# Minibinder mutations against tryptophan--tRNA ligase

The target is tryptophan--tRNA ligase.

Target sequence: MEKLTVTPWEVNGELNDSSYSKLVEKFGVDLINDNLISRINKISKGNLHPLLKRKVFFAHRELNLVLDDYENNRPFYLYTGRGPSGKMHIGHLLPFTFALWLQRTFNVNLFIQMTDDEKFLISGKEKNEIEKFTNDNILDIISLGFDPKKTHILADYRSAKVLYYYATDVAKHITVSTVKAVFGVNDSDNIGKVFFPSMQITPAFLFSALTGKKMRCLIPYAIDQDPYFRIARDVLPKLGYYKPSAIISKFLPALQGNSAKMSSSKTESAIFLDDSKAEVKKKLMKYAFSGGKDTLEEQRKYGANPDIDFAFLEYSFLEEDQGKVDRIYQDYKSGKMLSGEMKELAAEKISEFLESLKTKKEKMKDRVGEYMFDPEKIKLYS

Starting binder sequence: EMTAREELFELFREFAERYKGDPEIYQFFAEIFLRYMDEYGDDEEGGERALRQFKLIIEIFDS

Predicted structure:
């Protein structure tokens, strides 16, 4: 096997990391424009999430209609998900900080689907192993500080009685041909893989179905997931529900500089939630892709590229003080700040986040049940 | 005979050559490729899943 190293920021000379405009056209989505940002900024009282400030969330489908509903006192709800195949790392958890910010800013209900059935169907793992990861991942997620009265964890196996009932409505409107073409299923796959998309789509209308009130759903997801939710947009109107809206992101950076290797260890590929401060610093110093220069003299003369630097990007996603982020950006870009100094700042910020999370997890161990899906709680909103 | 992961490498190499003059498109597909190589399993089933998902994104893009 030939070794291939791929770095997306090195194609055709100077890297351009700010534009997805051609991709927006190809996917048929809309860019988040200044008008939508202004509306969200007003609603959030100037407290935009770092992932929105940094244009990681950059595109949408009918986000304007969700904002219209909010501004006219019509409720909407959120849906996001997690496939519990293993320990979470910081890259898995960061999108949930955005979902939390949406919940708090708009004061809305949220489904978090744990696709334990999917992970059983696609892997050789036993159900009890997947259940352990599911429970661990739920604790990690709720420890971010979601509102227990407005957060509903849909663990697919534990919620199957309700989910299956509504998933068959979806399944009635999706052909095998569509599942093969859109969800990457072929004739050698088991029939569970064919059906699972129906379970995945169900939360996008479940709140409406349970309350009897037609309600928009806003789904934050990375752009490569858009084809799956386009099927939901085709099916849900046939069932009498709104097309789901979306707020769509780029990918978050990978620790090792997005190098493709056939045999890389997953332990060295990410910063895990249980990593110590020493482990975080070691991973950043040893493995983090740097936008800096090779020598002190070059760094001082030419500066770094913060826009491709893992340490800066992770710092910028976790630091809520935009003024501080902007100062560090300029210092790193100008050469005032060295790459080792940038990695030290990121190590401190990441470790602060992980330590805060560990403390919250200790408090949340006995409160998981408050977050678990209960259809009777949701029916009370009707 | 090529494994699914090897086939994915070759598919990306072909796509990268096709779009090397368009950095936005190249960058997007390189990020997809790297994510799928990292997030799916290293075994043949994981490679097959990664390959299928990458092909689906190409189909959207070529349509």
């Amino acid at each position: 096997m030939e070794k291939l190293t791929v770095t997306p920021w090195e194609v055709n000379g100077e890297l351009n990391d700010s534009s997805y405009s051609k991709l927006v056209e190809k996917f048929g989505v809309d860019l988040i424009n200044d008008n939508l940002i202004s509306r969200i900024n007003k609603i959030s009282k100037g407290n935009l999430h770092p992932l929105l400030k940094r244009k990681v969330f950059f595109a949408h489908r009918e986000l304007n209609l969700v904002l219209d509903d909010y501004e006219n006192n019509r409720p909407f709800y959120l849906y996001t998900g997690r496939g519990p195949s293993g320990k979470m790392h910081i890259g898995h958890l960061l999108p949930f900080t955005f979902a939390l910010w949406l919940q708090r800013t708009f004061n809305v209900n949220l489904f978090i689907q744990m696709t334990d059935d999917e992970k059983f169907l696609i892997s050789g793992k036993e159900k009890n192993e997947i259940e352990k990861f599911t429970n661990d991942n739920i604790l990690d997620i709720i420890s971010l500080g979601f509102d227990p009265k407005k957060t509903h964890i849909l663990a697919d196996y534990r919620s199957a009685k309700v989910l299956y009932y509504y998933a068959t409505d979806v399944a009635k409107h999706i052909t095998v041909s569509t599942v093969k073409a859109v969800f990457g299923v072929n004739d050698s796959d088991n029939i569970g893989k064919v059906f699972f998309p129906s379970m995945q789509i169900t939360p996008a209308f479940l709140f409406s179905a349970l309350t009897g009130k037609k309600m928009r759903c806003l789904i934050p997801y990375a752009i490569d997931q858009d084809p799956y939710f386009r099927i939901a947009r085709d099916v849900l109107p046939k069932l009498g529900y709104y097309k789901p809206s979306a707020i769509i992101s780029k990918f978050l950076p990978a620790l090792q500089g997005n190098s493709a290797k056939m045999s890389s260890s997953k332990t060295e590929s990410a910063i895990f939630l249980d990593d110590s401060k020493a482990e975080v610093k070691k991973k950043l110093m040893k493995y983090a892709f740097s936008g800096g220069k090779d020598t002190l003299e070059e760094q001082r003369k030419y500066g770094a590229n913060p826009d491709i630097d893992f340490a800066f990007l992770e710092y910028s996603f976790l630091e809520e003080d935009q003024g501080k982020v902007d100062r560090i950006y300029q210092d790193y870009k100008s050469g005032k700040m060295l790459s080792g100094e940038m990695k030290e700042l990121a190590a401190e910020k990441i470790s602060e986040f992980l330590e805060s999370l560990k403390t919250k997890k200790e408090k949340m161990k006995d409160r998981v049940g408050e977050y678990m899906f209960d259809p009777e709680k949701i029916k009370l909103y009707s | 005979e090529m494994t699914a992961r090897e086939e994915l490498f070759e598919l990306f190499r072909e796509f990268a050559e096709r779009y090397k003059g368009d950095p936005e498109i190249y960058q997007f597909f390189a990020e997809i490729f790297l994510r799928y190589m990292d997030e799916y399993g290293d075994d043949e089933e994981g490679g097959e899943r990664a390959l299928r998902q990458f092909k689906l994104i190409i189909e959207i893009f070529d349509s």

All structures and effects on binding are computed estimates, untested by experiment.

## 1. I60->F

Mutating I60->F in helix 3 leaves predicted affinity about the same. Both side chains rest on target F27 and P227. The larger ring also reaches target R230, but losses elsewhere, including the salt bridge from binder R13 to target E2, may offset this. The starting design remains the baseline.

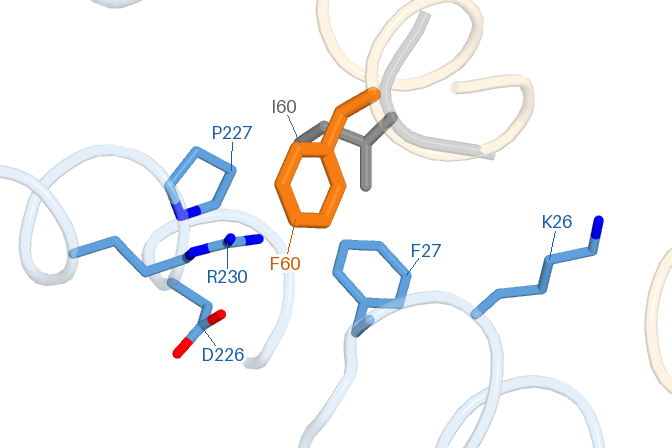
I60->F beside target F27, P227 and R230, with the old side chain gray, the new one orange and target residues blue. The close-ups each come from a single predicted structure, whose polar contacts are dashed; only those that persist from model to model count as bonds in the text.

## 2. F61->I

F61->I in helix 3 is computed to be favorable. Isoleucine keeps the packing and backbone hydrogen bond with target K26 but gives up target L23, while binder P23 gains contact with target V11. These changes do not clearly explain the improvement. The variant becomes the baseline.

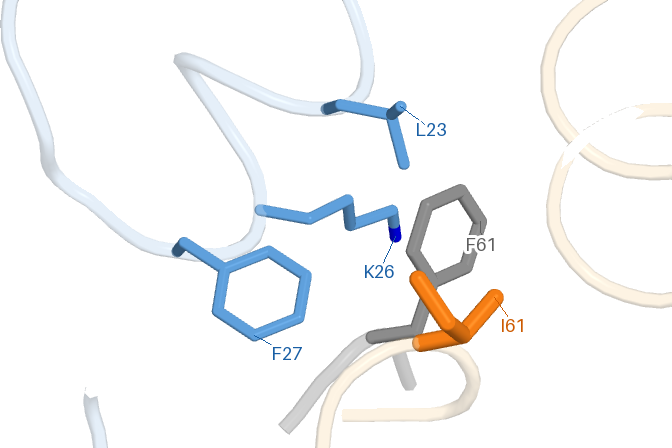
F61->I near target L23, K26 and F27.

## 3. E24->Q, F28->Y, R52->Q

E24->Q and F28->Y in helix 2, with R52->Q in helix 3, are expected to reduce affinity. In the baseline, E24 hydrogen-bonds to the target backbone at S21 through L23, F28 lies against target L23, F27 and I223, and R52 pairs with target D189. The variant cannot be placed reliably on the target, and no single mutation can be blamed. None is kept.

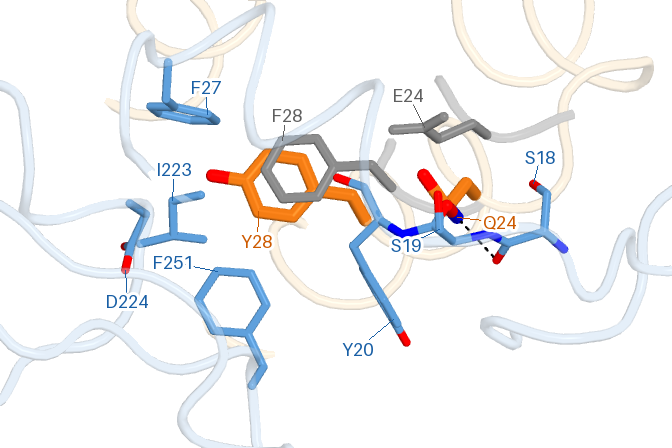
E24->Q and F28->Y with target Y20, F27, I223 and F251.

## 4. F12->G, P23->K, I61->L

Predicted affinity decreases with F12->G, P23->K and I61->L, one in each helix. Glycine loses the ring's packing on target L4 and V6, lysine trades target V11 for a glancing contact with target E14, and leucine retains only the backbone bond to target K26. Lost packing and glycine's poor helix propensity may both contribute. The baseline stands.

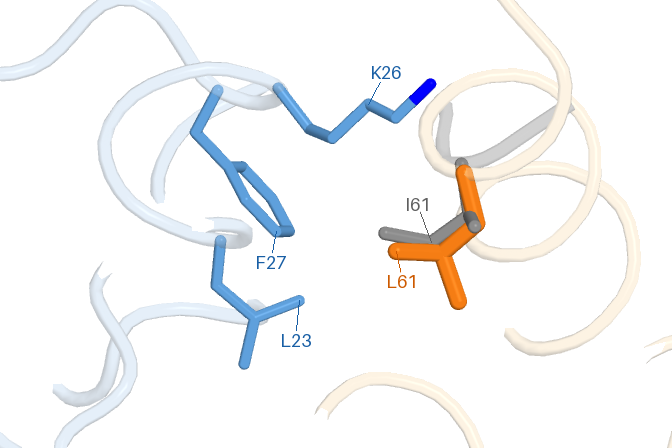
I61->L beside target L23, K26 and F27.

## 5. F9->H, F28->M, D42->I

Combining F9->H in helix 1, F28->M in helix 2 and D42->I in a loop is expected to hurt. Originally, F9 covers target L4, A260 and M262, F28 meets target L23, F27 and I223, and D42 only grazes the target. Replacing both phenylalanines may weaken hydrophobic packing, but the modeled complex is too uncertain to tell. The variant is dropped.

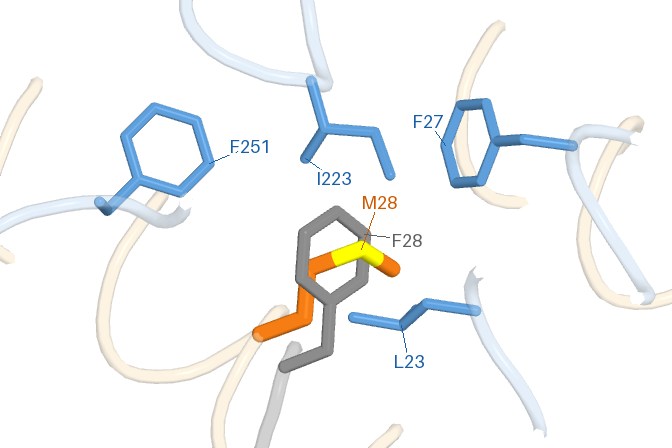
F28->M among target L23, F27, I223 and F251.

## 6. Q27->N, L34->N, Q53->R

Q27->N and L34->N in helix 2, plus Q53->R in helix 3, are computed to be roughly neutral. Binder N27 loses the hydrogen bond to target N16, and N34 exchanges packing on target V6 and P8 for a bond to the target S259 backbone. Binder R53 still bonds to target Y228 and adds a salt bridge to target D224. Gains and losses may cancel, and the baseline is unchanged.

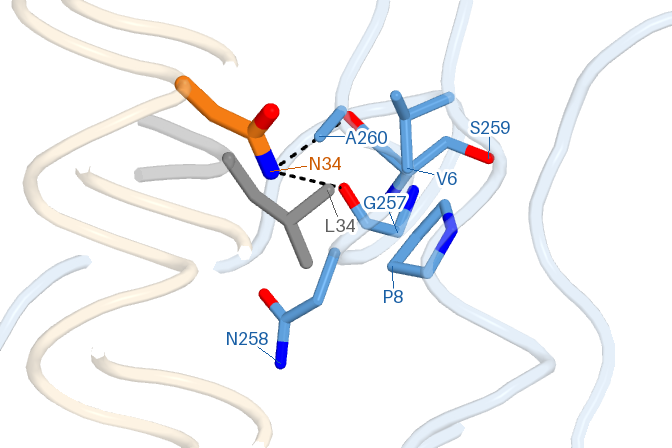
L34->N near target V6, P8 and S259.

## 7. E45->L

With E45->L in helix 3, predicted affinity holds about level. Glutamate only skims target I122, S123 and G124, whereas leucine packs against the first two. The added contact seems to count for little, and the mutation is not carried forward.

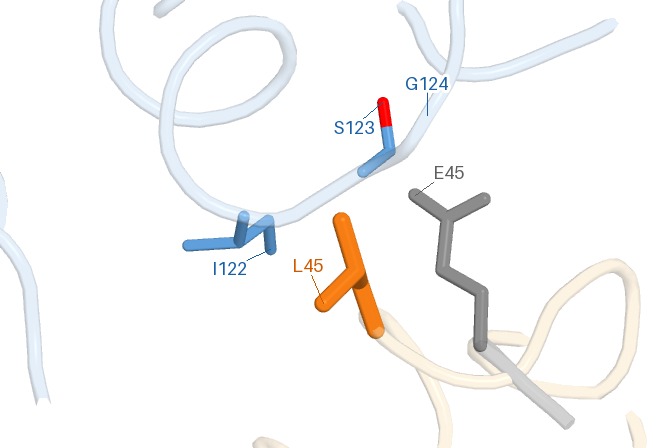
E45->L alongside target I122, S123 and G124.

## 8. E24->M

E24->M in helix 2 is computed to be unfavorable. The glutamate hydrogen-bonds to the backbone of target S21, K22 and L23, where a helix begins and a negative charge is generally welcome. Methionine cannot replace those bonds, which may explain why no dependable binding arrangement emerges. The baseline keeps E24.

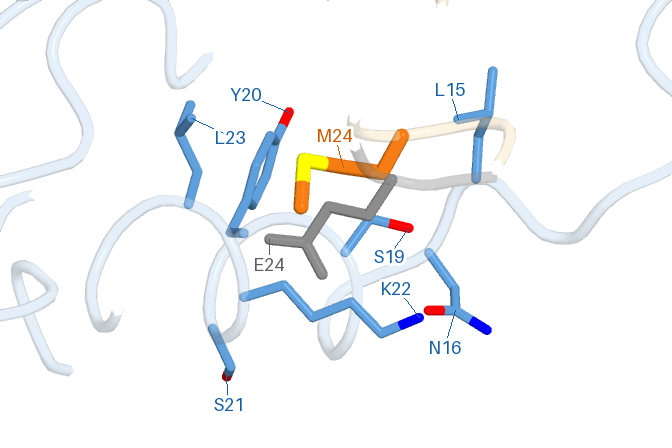
E24->M with target Y20, S21, K22 and L23.

## 9. R49->Y

R49->Y in helix 3 is expected to enhance affinity greatly. Both residues lie against target I122, but arginine also puts a positive charge near target K119. Tyrosine probably relieves that repulsion while preserving the packing. Elsewhere, binder D38 gains a hydrogen bond to target H89. This variant is the new baseline.

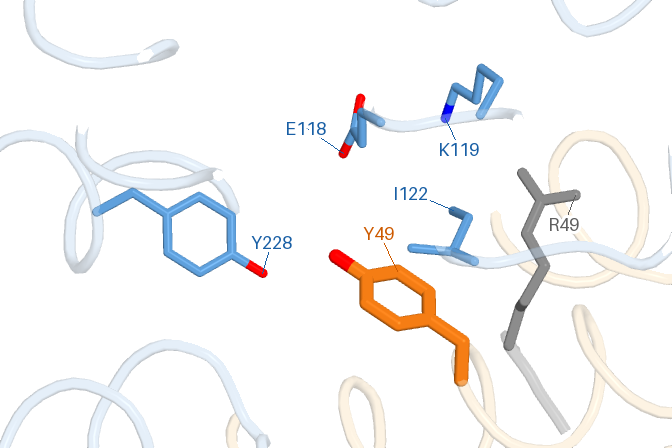
R49->Y beside target E118, K119, I122 and Y228.

## 10. E31->Y

E31->Y in helix 2 is expected neither to help nor to hurt appreciably. Tyrosine keeps contact with target F251 and spreads onto target P8, W9 and P253, but loses glutamate's hydrogen bond to target Y20. The exchange appears even, so E31 stays in the baseline.

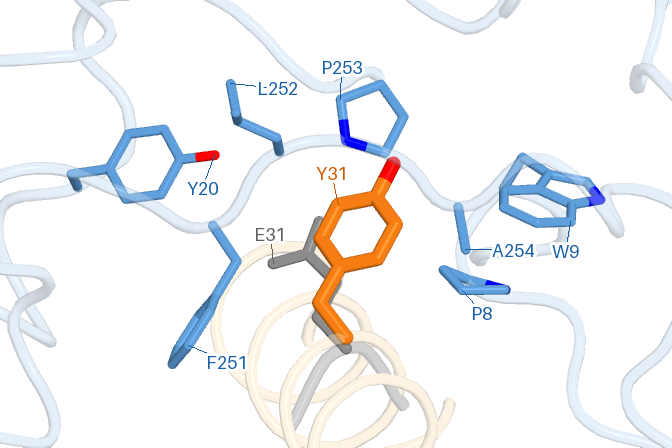
E31->Y among target P8, W9, Y20, F251 and P253.

## 11. I32->H

The helix 2 variant I32->H is inferior by the score. Either side chain touches target D224 and F251, so the contacts alone do not explain the result. The more polar histidine may suit that phenyl ring less well than an aliphatic group does. It is not adopted.

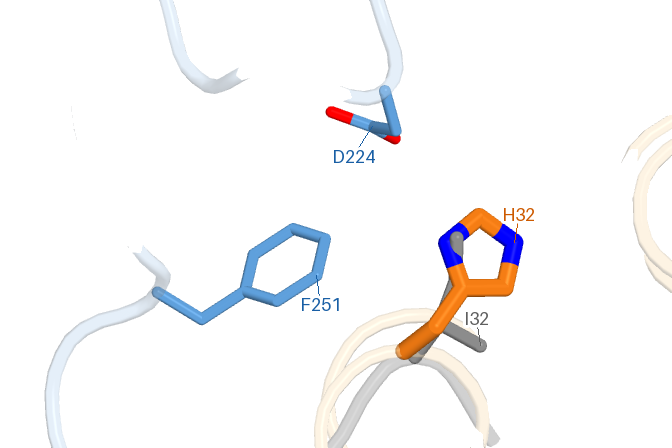
I32->H next to target D224 and F251.

## 12. A30->T, R35->N, R52->Q

Predicted affinity increases when A30->T and R35->N in helix 2 accompany R52->Q in helix 3. Threonine has less contact with target N258 than alanine did, and asparagine stays against target F251. Glutamine replaces the salt bridge to target D189 with a hydrogen bond and loses the bond to the target G184 backbone, but removes a positive charge near target K193.

Reduced repulsion may contribute, although R52->Q is not tested alone and also appears in the unfavorable variant 3. All three mutations enter the baseline.

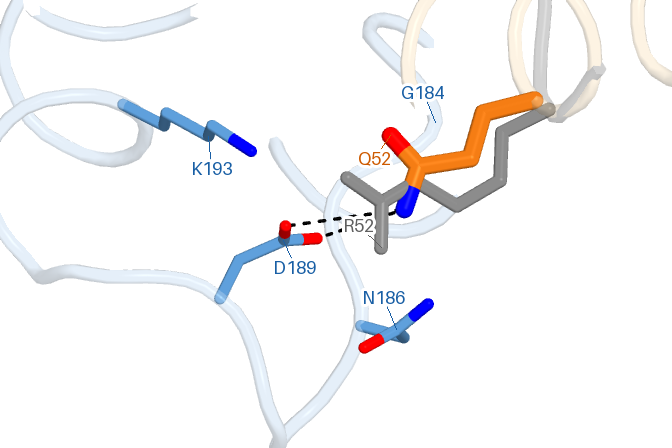
R52->Q near target G184, D189 and K193.

## 13. E31->A, I32->L, F33->Y

Together, E31->A, I32->L and F33->Y in helix 2 are expected to help. Alanine keeps contact with target F251, and leucine with target D224 and F251. Tyrosine settles on target A260, whereas phenylalanine merely brushed target L4. Binder F9 and F12 also gain packing on target K261 and A260, respectively. A closer fit to this loop is plausible, though the credit cannot be divided. The set is carried forward.

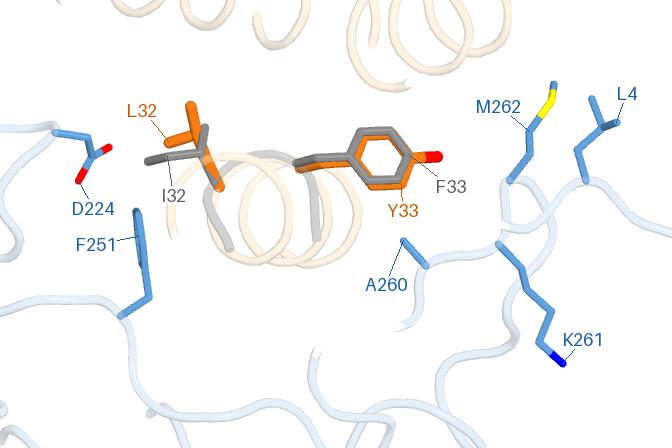
I32->L and F33->Y with target L4, D224, F251 and A260.

## 14. Q53->T

Q53->T in helix 3 is expected to reduce affinity. Glutamine hydrogen-bonds to target Y228 and the target F183 backbone. Threonine makes neither bond and scarcely reaches the tyrosine, suggesting that it is too short. The baseline retains Q53.

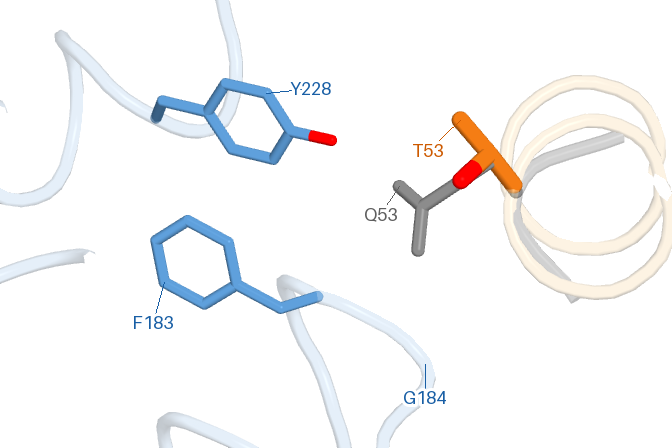
Q53->T beside target F183, G184 and Y228.

## 15. R5->E, F15->Q, L34->N

R5->E and F15->Q in helix 1, with L34->N in helix 2, roughly tie the baseline by the score. Binder position 5 gains hydrogen bonds to target S263, while position 15 still makes no consistent contact. Binder N34 gives up packing on target A254 and A260 for bonds to target Q256 and S259. Losses elsewhere, including binder F28's contact with target I223, may balance the gains. The mutations are not kept.

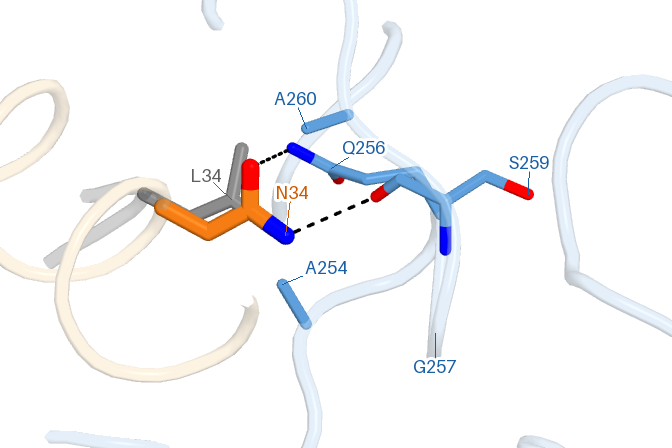
L34->N near target A254, Q256, S259 and A260.

## Final design and target preferences

The best design is variant 13, with predicted affinity far above the start and a confidently modeled interface. It carries A30->T, E31->A, I32->L, F33->Y, R35->N, R49->Y, R52->Q and F61->I.

Final binder sequence: EMTAREELFELFREFAERYKGDPEIYQFFTALYLNYMDEYGDDEEGGEYALQQFKLIIEIIDS

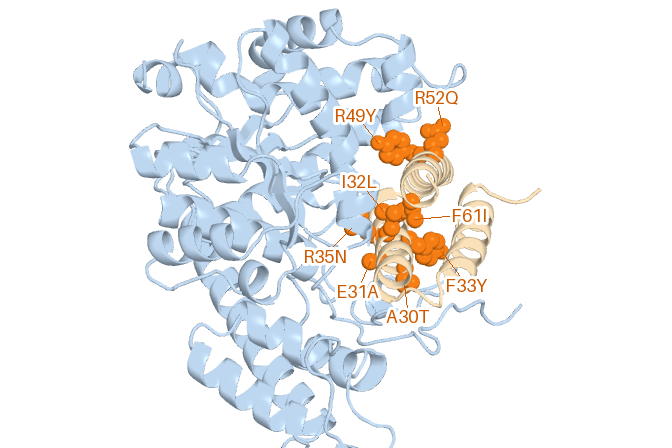
The final complex, with the target pale blue, the binder pale orange and side chains that differ from the start as orange spheres.

The predictions favor uncharged side chains near target K119 and, less certainly, K193. Binder Y49, packed on target I122, is the clearest case, while Q52 has support only in combination. They also favor specific polar anchors: glutamate at binder position 24 for the target backbone around K22 and L23, and a side chain as long as glutamine at 53 to bond with target Y228.

Modeled hydrophobic packing comes from binder F9 and F12 on target L4, V6 and M262, binder F28 on target L23, F27 and I223, and binder L32 on target F251. Isoleucine is preferred to phenylalanine at binder position 61, beside target K26.

The predictions argue against methionine at binder position 24, histidine at 32, arginine at 49 and threonine at 53. Replacing binder F9, F12 or F28 also looks risky, on evidence from combined mutations only. Extra packing at binder positions 31, 45 or 60 brings no clear computed benefit.